The target is a DUF465 domain-containing protein from Pseudomonadota.

Target sequence: MFADKEELIRQELYELQMEHQALDAMIHRMAGEATVDQLQIRRLKKTKLRLKDRIEHLRSELIPDLDA

Starting nanobody, numbered sequentially along the chain: QVQLVESGGGLVQAGGSLRLSCAASESILSRYTMGWFRQAPGPEREFVATIFRLSGVTYYRNSVKGRFTISRDNAKNTVYLQMNNMKPEDTAVYYCAAKRPGLSESASEYDYWGQGTQVTVSS

Computed backbone of the complex, before any changes:
């Protein structure tokens, strides 16, 4: 792998992890509110799962063992 | 080269609405985290809103939640700030800003800034 491609993957991983953390905090805050919008929380949880799947995919691209 | 140009500022009566636009140079929304800041009379630019680059989830300063909405149109390389139910304390110069990927409410972490657009809310 070229260093530029690996660097781009690591940058995207970092941002995905930050978005996942921020989204988790938002979901936690919403769950503690007196009036809870369950549909919105469900949608945010689906987005959080998509971020996690993308994180796992990008991590596999950094681990050449799976390709060897 | 990153270039940001705000538009849509002006005078509005309290309770009114304005929509700000931030036209960005080619492909910026796909590579940078975008945010809106504002500066009232005083030294500091304060965070208003940001949109997550990858997920599109939005995040707001508490005082504007429910009144302001950030959105984007990647095809037009444009970020918007819809401001509803405006109050005199919303009066400020509004700035569009961009940073390398990552989330931050701190103006010092944003590398690229527009020229600003004046928003004035009369009582």
């Amino acid at each position: 792998m070229f260093a530029d491609k690996e660097e781009l993957i690591r940058q995207e991983l970092y941002e995905l992890q930050m978005e996942h953390q921020a989204l988790d905090a938002m979901i936690h805050r919403m769950a503690g509110e007196a009036t809870v919008d369950q549909l919105q929380i469900r949608r945010l949880k689906k987005t959080k799962l998509r971020l996690k799947d993308r994180i796992e995919h990008l991590r596999s691209e950094l681990i050449p063992d799976l390709d060897a | 080269q990153v270039q940001l140009v705000e538009s849509g500022g002006g005078l509005v009566q309290a309770g009114g609405s304005l929509r700000l636009s931030c036209a960005a140079s080619e492909s910026i929304l796909s590579r940078y985290t975008m945010g809106w800041f504002r500066q009232a009379p005083g030294p500091e630019r304060e965070f208003v809103a940001t949109i997550f680059r990858l997920s599109g989830v939005t995040y707001y300063r508490n005082s504007v939640k429910g009144r302001f909405t950030i959105s984007r149109d990647n095809a037009k390389n444009t970020v918007y700030l819809q401001m509803n139910n405006m109050k005199p304390e919303d009066t400020a110069v509004y700035y569009c800003a961009a940073k390398r990927p990552g989330l931050s409410e701190s103006a010092s972490e944003y590398d690229y800034w527009g020229q600003g657009t004046q928003v004035t809310v009369s009582s």

All structures and effects of substitutions described here are computed predictions, not measurements.

## Mutant 1: positions 53 and 58

Arg53 to Ser and Thr58 to Asn alter the binder's CDR2. Arg53 forms a salt bridge with target Glu15 and a backbone hydrogen bond to Glu19, while Thr58 grazes target Met26. Computed binding goes down sharply, and no reliable complex emerges. Losing the charge pair is a plausible cause, though either substitution could contribute.

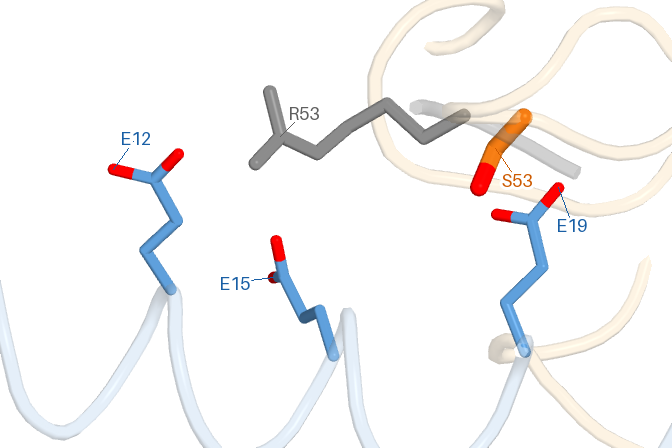
Arg53 to Ser near target Glu12, Glu15 and Glu19, with the old side chain gray, the new one orange and target residues blue. Only one of the repeated predictions is pictured each time, with dashes for its possible hydrogen bonds; the text counts only contacts that most of the models share.

## Mutant 2: position 103

Leu103 to Val shortens a CDR3 side chain that only brushes target Ala22. The substitution is expected to enhance affinity, and this mutant becomes the parent sequence.

Val103 lightly contacts target Glu19, Ala22 and Met26. Elsewhere, binder Phe52 gains target Leu23, binder Pro101 gains target Tyr14, and binder Val57 trades target Met26 for Thr47. The smaller residue may let the loops settle differently.

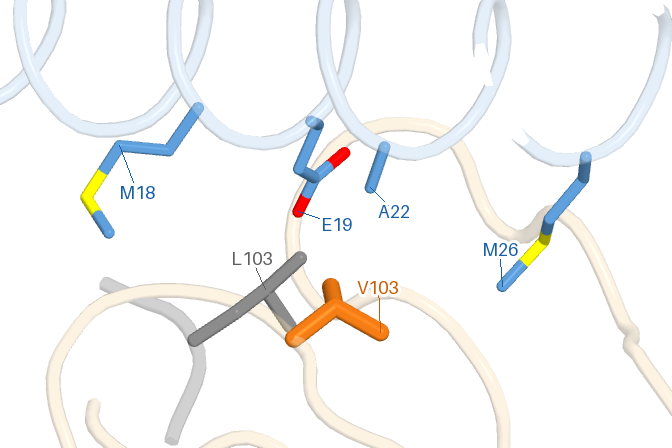
Leu103 to Val beside target Met18, Glu19, Ala22 and Met26.

## Mutant 3: positions 54 and 55

Leu54 to His is paired with Ser55 to Arg in CDR2. Leu54 rests against target Glu15, Leu16 and Glu19, and its backbone hydrogen-bonds to target Glu19 and Arg54. Ser55 hydrogen-bonds to target Glu19 through backbone and side chain, and touches Leu51.

The calculation strongly disfavors the pair and finds no dependable binding mode. A long arginine probably cannot reproduce serine's close hydrogen bonding, and histidine may pack less well than leucine.

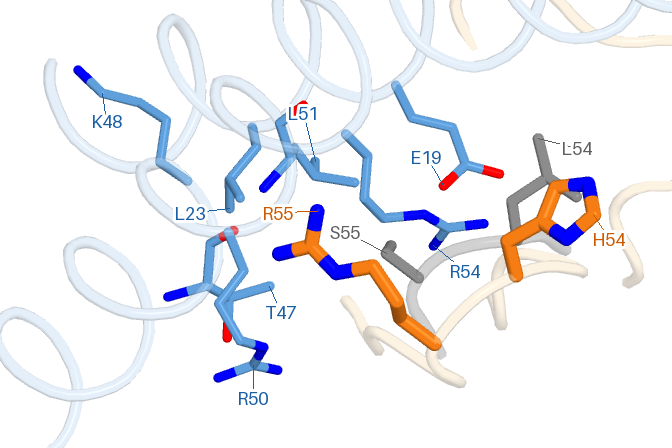
Leu54 to His and Ser55 to Arg, overlaid on the parent's pose near target Glu19, Leu51 and Arg54.

## Mutant 4: positions 52 and 103

Phe52 to Leu and Val103 to Phe remove an aromatic ring from CDR2 and add one to CDR3. Phe52 lies against target Glu19, Ala22, Leu23 and Met26, whereas Val103 makes only glancing contacts. Computed binding goes up, and both substitutions enter the parent sequence.

Leu52 keeps the same partners, and Phe103 covers target Ala22, Ala25, Met26 and Arg29. Binder Val57 gains target Met26 and Leu44 but leaves Thr47, binder Ser55 shifts its packing from target Leu51 to Glu19, and binder Arg53 loses its backbone hydrogen bond. The small target alanines probably leave room for a flat ring, although the two substitutions cannot be credited separately.

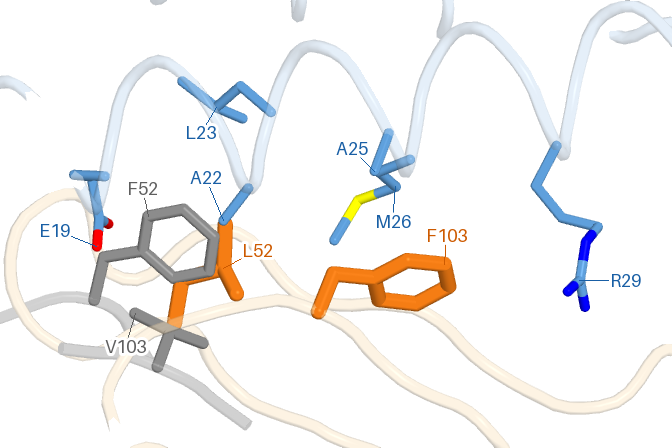
Phe52 to Leu and Val103 to Phe along target Glu19, Ala22, Leu23, Ala25, Met26 and Arg29.

## Mutant 5: positions 103 and 105

Phe103 to Gln and Glu105 to Gln place two amides in CDR3. Phe103 covers the target helix from Ala22 to Arg29, and Glu105 forms a salt bridge with that arginine. The pair is expected to reduce affinity greatly, and the binder cannot be placed with certainty. Removing nonpolar surface and a complementary charge together probably undermines this patch.

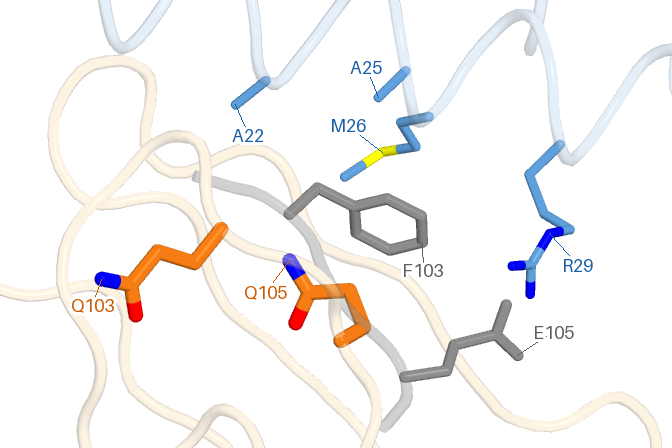
Phe103 to Gln and Glu105 to Gln, overlaid on the parent's pose near target Ala22, Ala25, Met26 and Arg29.

## Mutant 6: position 103

Phe103 to Ile replaces the ring over target Ala22, Ala25, Met26 and Arg29 with a branched aliphatic group. This is computed to be highly unfavorable, with no well-defined complex. Hydrophobic character alone is thus insufficient. Valine was accepted here alongside binder Phe52, so the ring's reach may matter especially when position 52 is leucine.

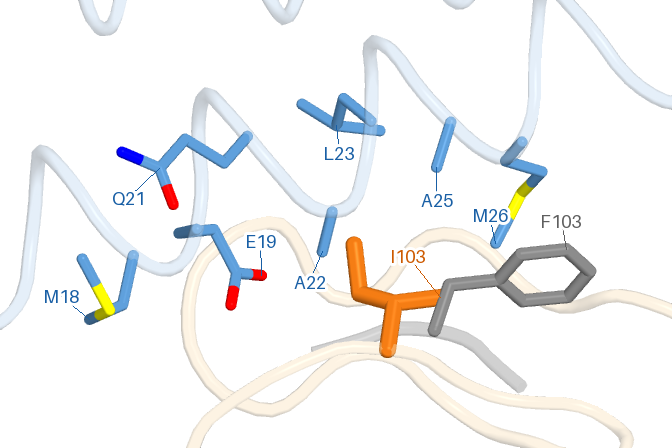
Phe103 to Ile, overlaid on the parent's pose near target Ala22, Ala25 and Met26.

## Mutant 7: positions 52 and 59

Leu52 to Asp accompanies Tyr59 to Trp in CDR2. Leu52 contacts target Glu19, Ala22, Leu23 and Met26, while Tyr59 lies on target Met26 and Met30 and hydrogen-bonds to Glu33. Computed binding falls steeply, leaving the binder's position uncertain. Aspartate would put a negative charge in a largely nonpolar site beside target Glu19, and tryptophan lacks tyrosine's hydroxyl.

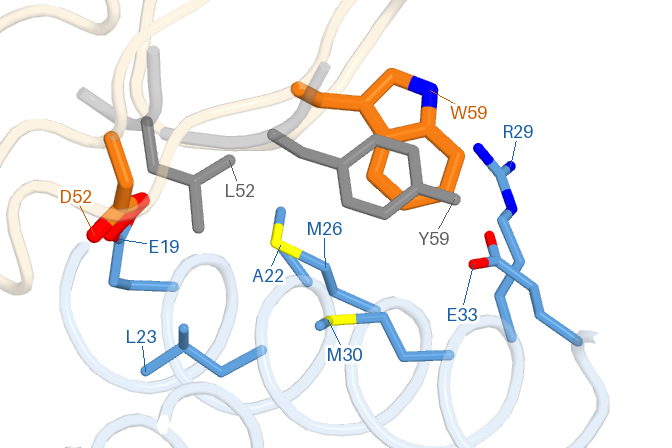
Leu52 to Asp and Tyr59 to Trp near target Glu19, Leu23, Met26, Met30 and Glu33.

## Mutant 8: positions 52 and 59

Leu52 to Val and Tyr59 to Asn shorten two side chains that both contact target Met26. A large reduction in affinity is expected, and no trustworthy arrangement is found. Valine may fall short of target Leu23 and Met26, and asparagine probably cannot span the distance from target Met26 to Glu33.

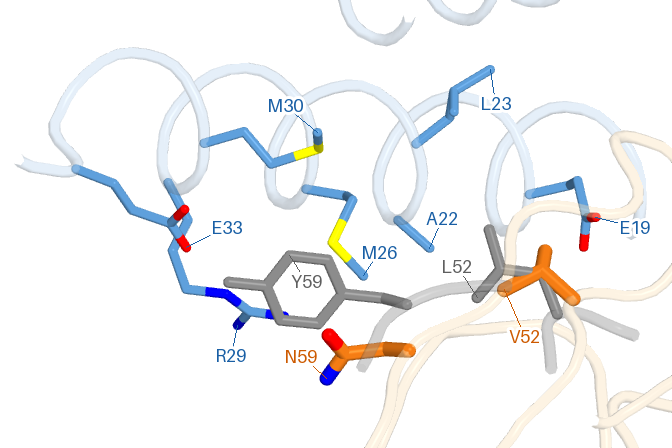
Leu52 to Val and Tyr59 to Asn near target Ala22, Leu23, Met26, Met30 and Glu33.

## Mutant 9: positions 103 and 105

Phe103 to Met and Glu105 to Ser change two CDR3 partners of target Arg29, one packing and one also charge-paired. The mutant is heavily disfavored by the calculation and does not dock reliably. Flexible methionine may be a poor stand-in for a flat ring, and serine cannot form the salt bridge.

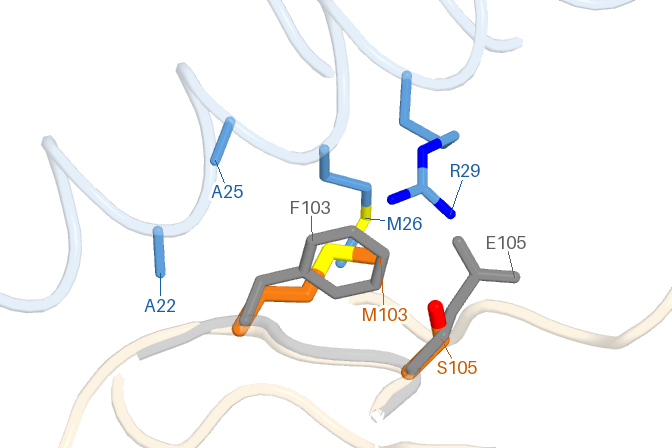
Phe103 to Met and Glu105 to Ser, overlaid on the parent's pose near target Ala22, Ala25, Met26 and Arg29.

## Mutant 10: position 102

Gly102 to Ile adds a side chain where CDR3 just skims target Ala22. Computed binding goes down substantially. Ile102 makes only faint contact with target Met18 and Ala22, which does not explain the loss. The loop may need a backbone conformation that glycine adopts more readily.

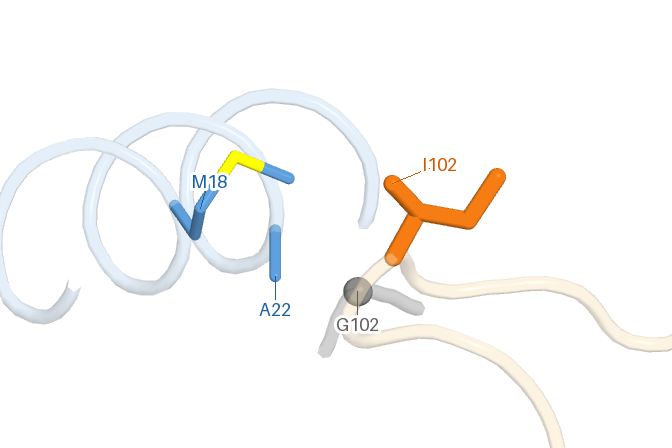
Gly102 to Ile beside target Met18 and Ala22.

## Mutant 11: positions 103 and 105

Phe103 to Pro is combined with Glu105 to Asp. The original ring spans target Ala22 to Arg29, and the glutamate pairs with that arginine. The combination is computed to be very unfavorable, and the bound geometry is unresolved. Proline covers less surface and may distort CDR3, while aspartate keeps the charge but may lack the reach.

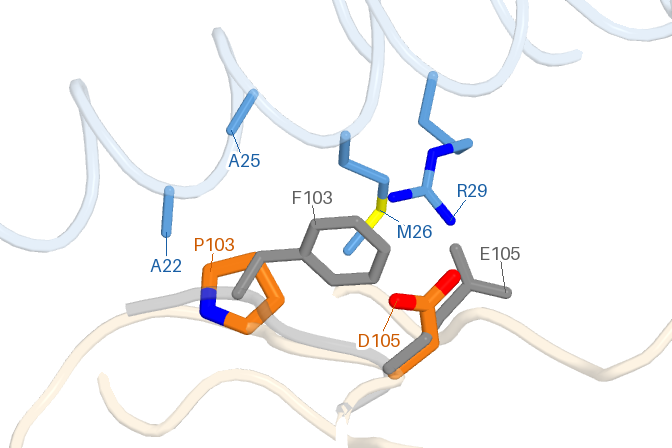
Phe103 to Pro and Glu105 to Asp, overlaid on the parent's pose near target Ala22, Ala25, Met26 and Arg29.

## Mutant 12: positions 53 and 102

Arg53 to Lys and Gly102 to Glu alter the salt-bridge partner of target Glu15 and the glycine beside target Ala22. These substitutions are expected to reduce affinity.

Lys53 preserves the salt bridge, and Glu102 only brushes target Met18 and Ala22, so the contacts show no clear cause. Losing glycine may again be costly, but the lysine's effect is not isolated.

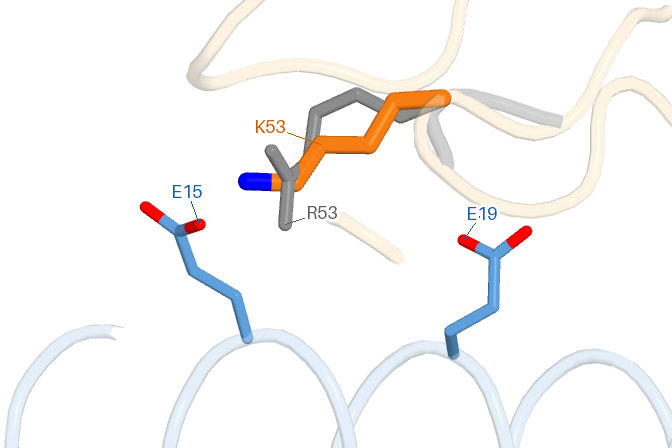
Arg53 to Lys near target Glu15 and Glu19.

## Mutant 13: positions 54 and 55

Leu54 to Gly and Ser55 to Ala trim CDR2 where leucine contacts target Glu15, Leu16 and Glu19, and both residues hydrogen-bond to that last glutamate. Computed binding drops markedly, without a credible complex. Backbone hydrogen bonds remain chemically possible, which suggests that leucine's packing, serine's hydroxyl or both are needed to seat the loop.

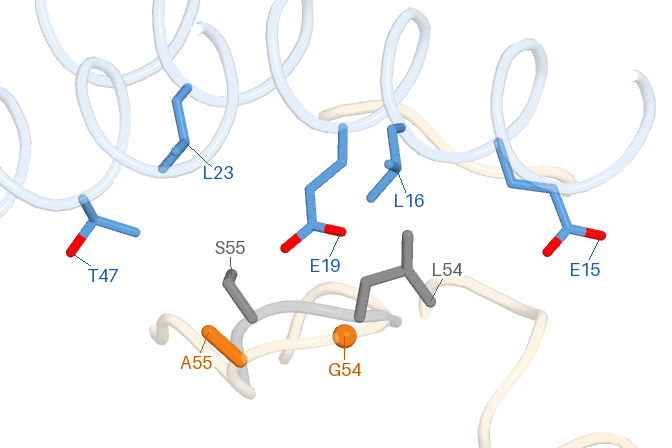
Leu54 to Gly and Ser55 to Ala near target Glu15, Leu16 and Glu19.

## Mutant 14: position 59

Tyr59 to Asp replaces the CDR2 residue that lies on target Met26 and Met30 and hydrogen-bonds to Glu33. This substitution alone is strongly disfavored by the calculation, and no firm placement results. Aspartate offers the methionines little nonpolar surface and may repel the target glutamate.

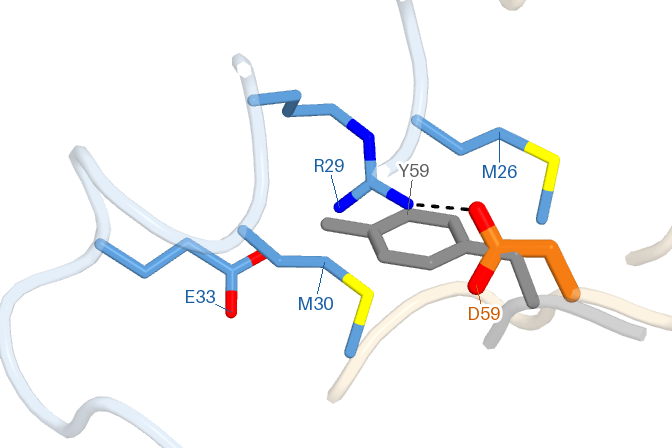
Tyr59 to Asp near target Met26, Arg29, Met30 and Glu33.

## Mutant 15: positions 52 and 57

Leu52 to Arg and Val57 to Ile enlarge two CDR2 residues that contact target Leu23 and Met26, with Val57 also reaching target Leu44. The pair is expected to reduce affinity severely, and the model settles on no clear binding mode. Burying arginine's charge is a likely penalty, though isoleucine could also crowd the site.

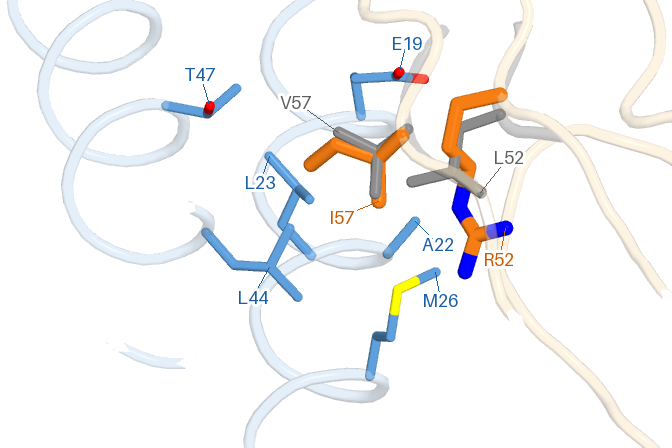
Leu52 to Arg and Val57 to Ile, overlaid on the parent's pose near target Leu23, Met26 and Leu44.

## Mutant 16: positions 55 and 59

Ser55 to Trp and Tyr59 to Arg replace the hydrogen-bond partners of target Glu19 and Glu33, respectively. Computed binding goes far down, and the complex is poorly defined. Tryptophan is probably too bulky for serine's place, while arginine may not reproduce the ring's packing against target Met26 and Met30.

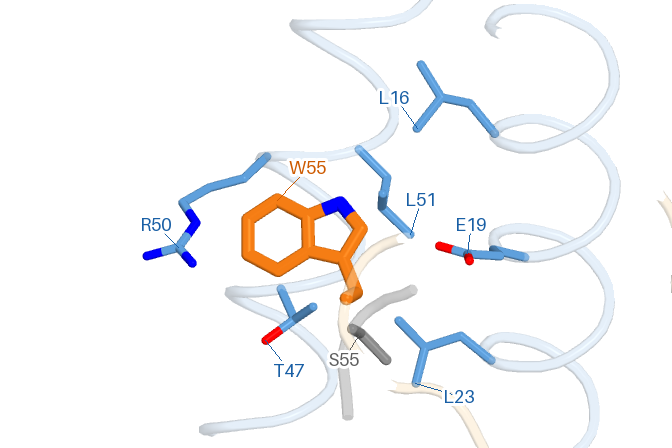
Ser55 to Trp near target Leu16, Glu19, Leu23, Thr47 and Leu51.

## Mutant 17: positions 59 and 103

Tyr59 to Leu and Phe103 to Trp change two aromatic residues that contact target Met26. The calculation disfavors this mutant by a wide margin and cannot position it convincingly. Leucine cannot keep the hydrogen bond to target Glu33, and tryptophan may be too large for the patch around target Ala22 and Ala25.

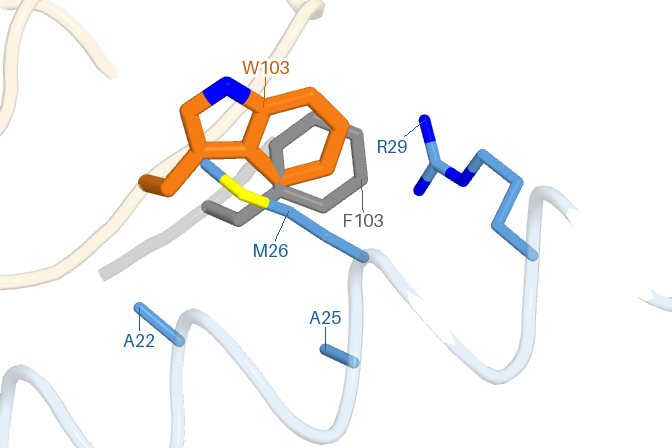
Phe103 to Trp near target Ala22, Ala25, Met26 and Arg29.

## Mutant 18: positions 33 and 54

Thr33 to Asn in CDR1 accompanies Leu54 to Ile in CDR2. Thr33 has no persistent target contact, while Leu54 rests on target Glu15, Leu16 and Glu19. The pair is computed to be favorable, and both substitutions are retained.

Asn33 lightly touches target Glu19, and Ile54 keeps leucine's packing partners and backbone hydrogen bond. Binder Val57 loses target Met26, and binder Phe103 loses target Ala25. These contacts do not clearly explain the gain, which could come from either substitution.

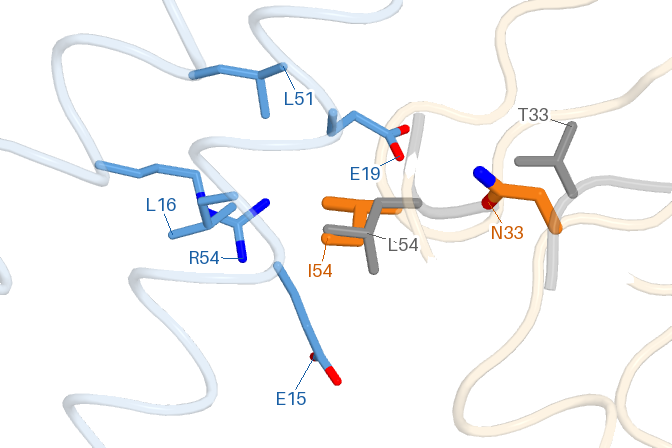
Thr33 to Asn and Leu54 to Ile near target Glu15, Leu16, Glu19, Leu51 and Arg54.

## What the predictions favor

The best design overall is mutant 18, with a confidently modelled interface and much higher predicted affinity than the starting nanobody. It carries Thr33 to Asn, Phe52 to Leu, Leu54 to Ile and Leu103 to Phe.

Final sequence: QVQLVESGGGLVQAGGSLRLSCAASESILSRYNMGWFRQAPGPEREFVATILRISGVTYYRNSVKGRFTISRDNAKNTVYLQMNNMKPEDTAVYYCAAKRPGFSESASEYDYWGQGTQVTVSS

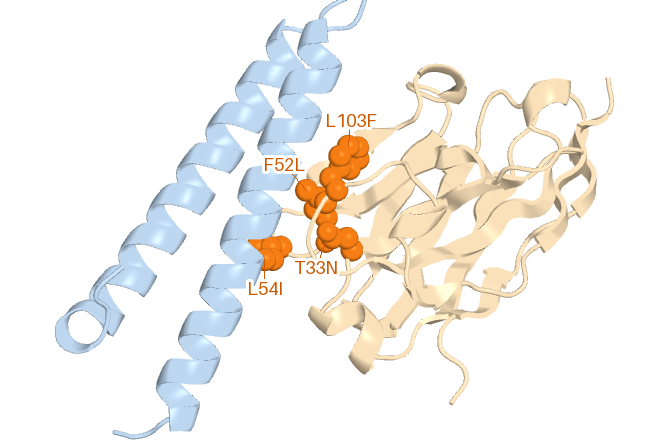
The final complex, with the target pale blue, the binder pale orange and side chains that differ from the start as orange spheres.

The predictions favor nonpolar cover for the target helix around Ala22, Leu23 and Met26, supplied by binder Leu52, Val57, Tyr59 and Phe103. Single substitutions support keeping the rings at 59 and 103 and glycine at 102. Near target Glu19, the favored arrangement is a branched hydrophobic residue at binder position 54 and a small hydrogen-bond donor, serine, at 55. Complementary charges flank this core, with binder Arg53, Glu105 and framework Lys65 pairing with target Glu15, Arg29 and Glu33, respectively.

Changes to avoid include aspartate at binder position 59 and isoleucine at 102 or 103. On the weaker evidence of paired substitutions, the predictions also disfavor charge or a shorter side chain at 52, glycine or histidine at 54, bulk or loss of the hydroxyl at 55, and removal of the salt bridges at 53 and 105.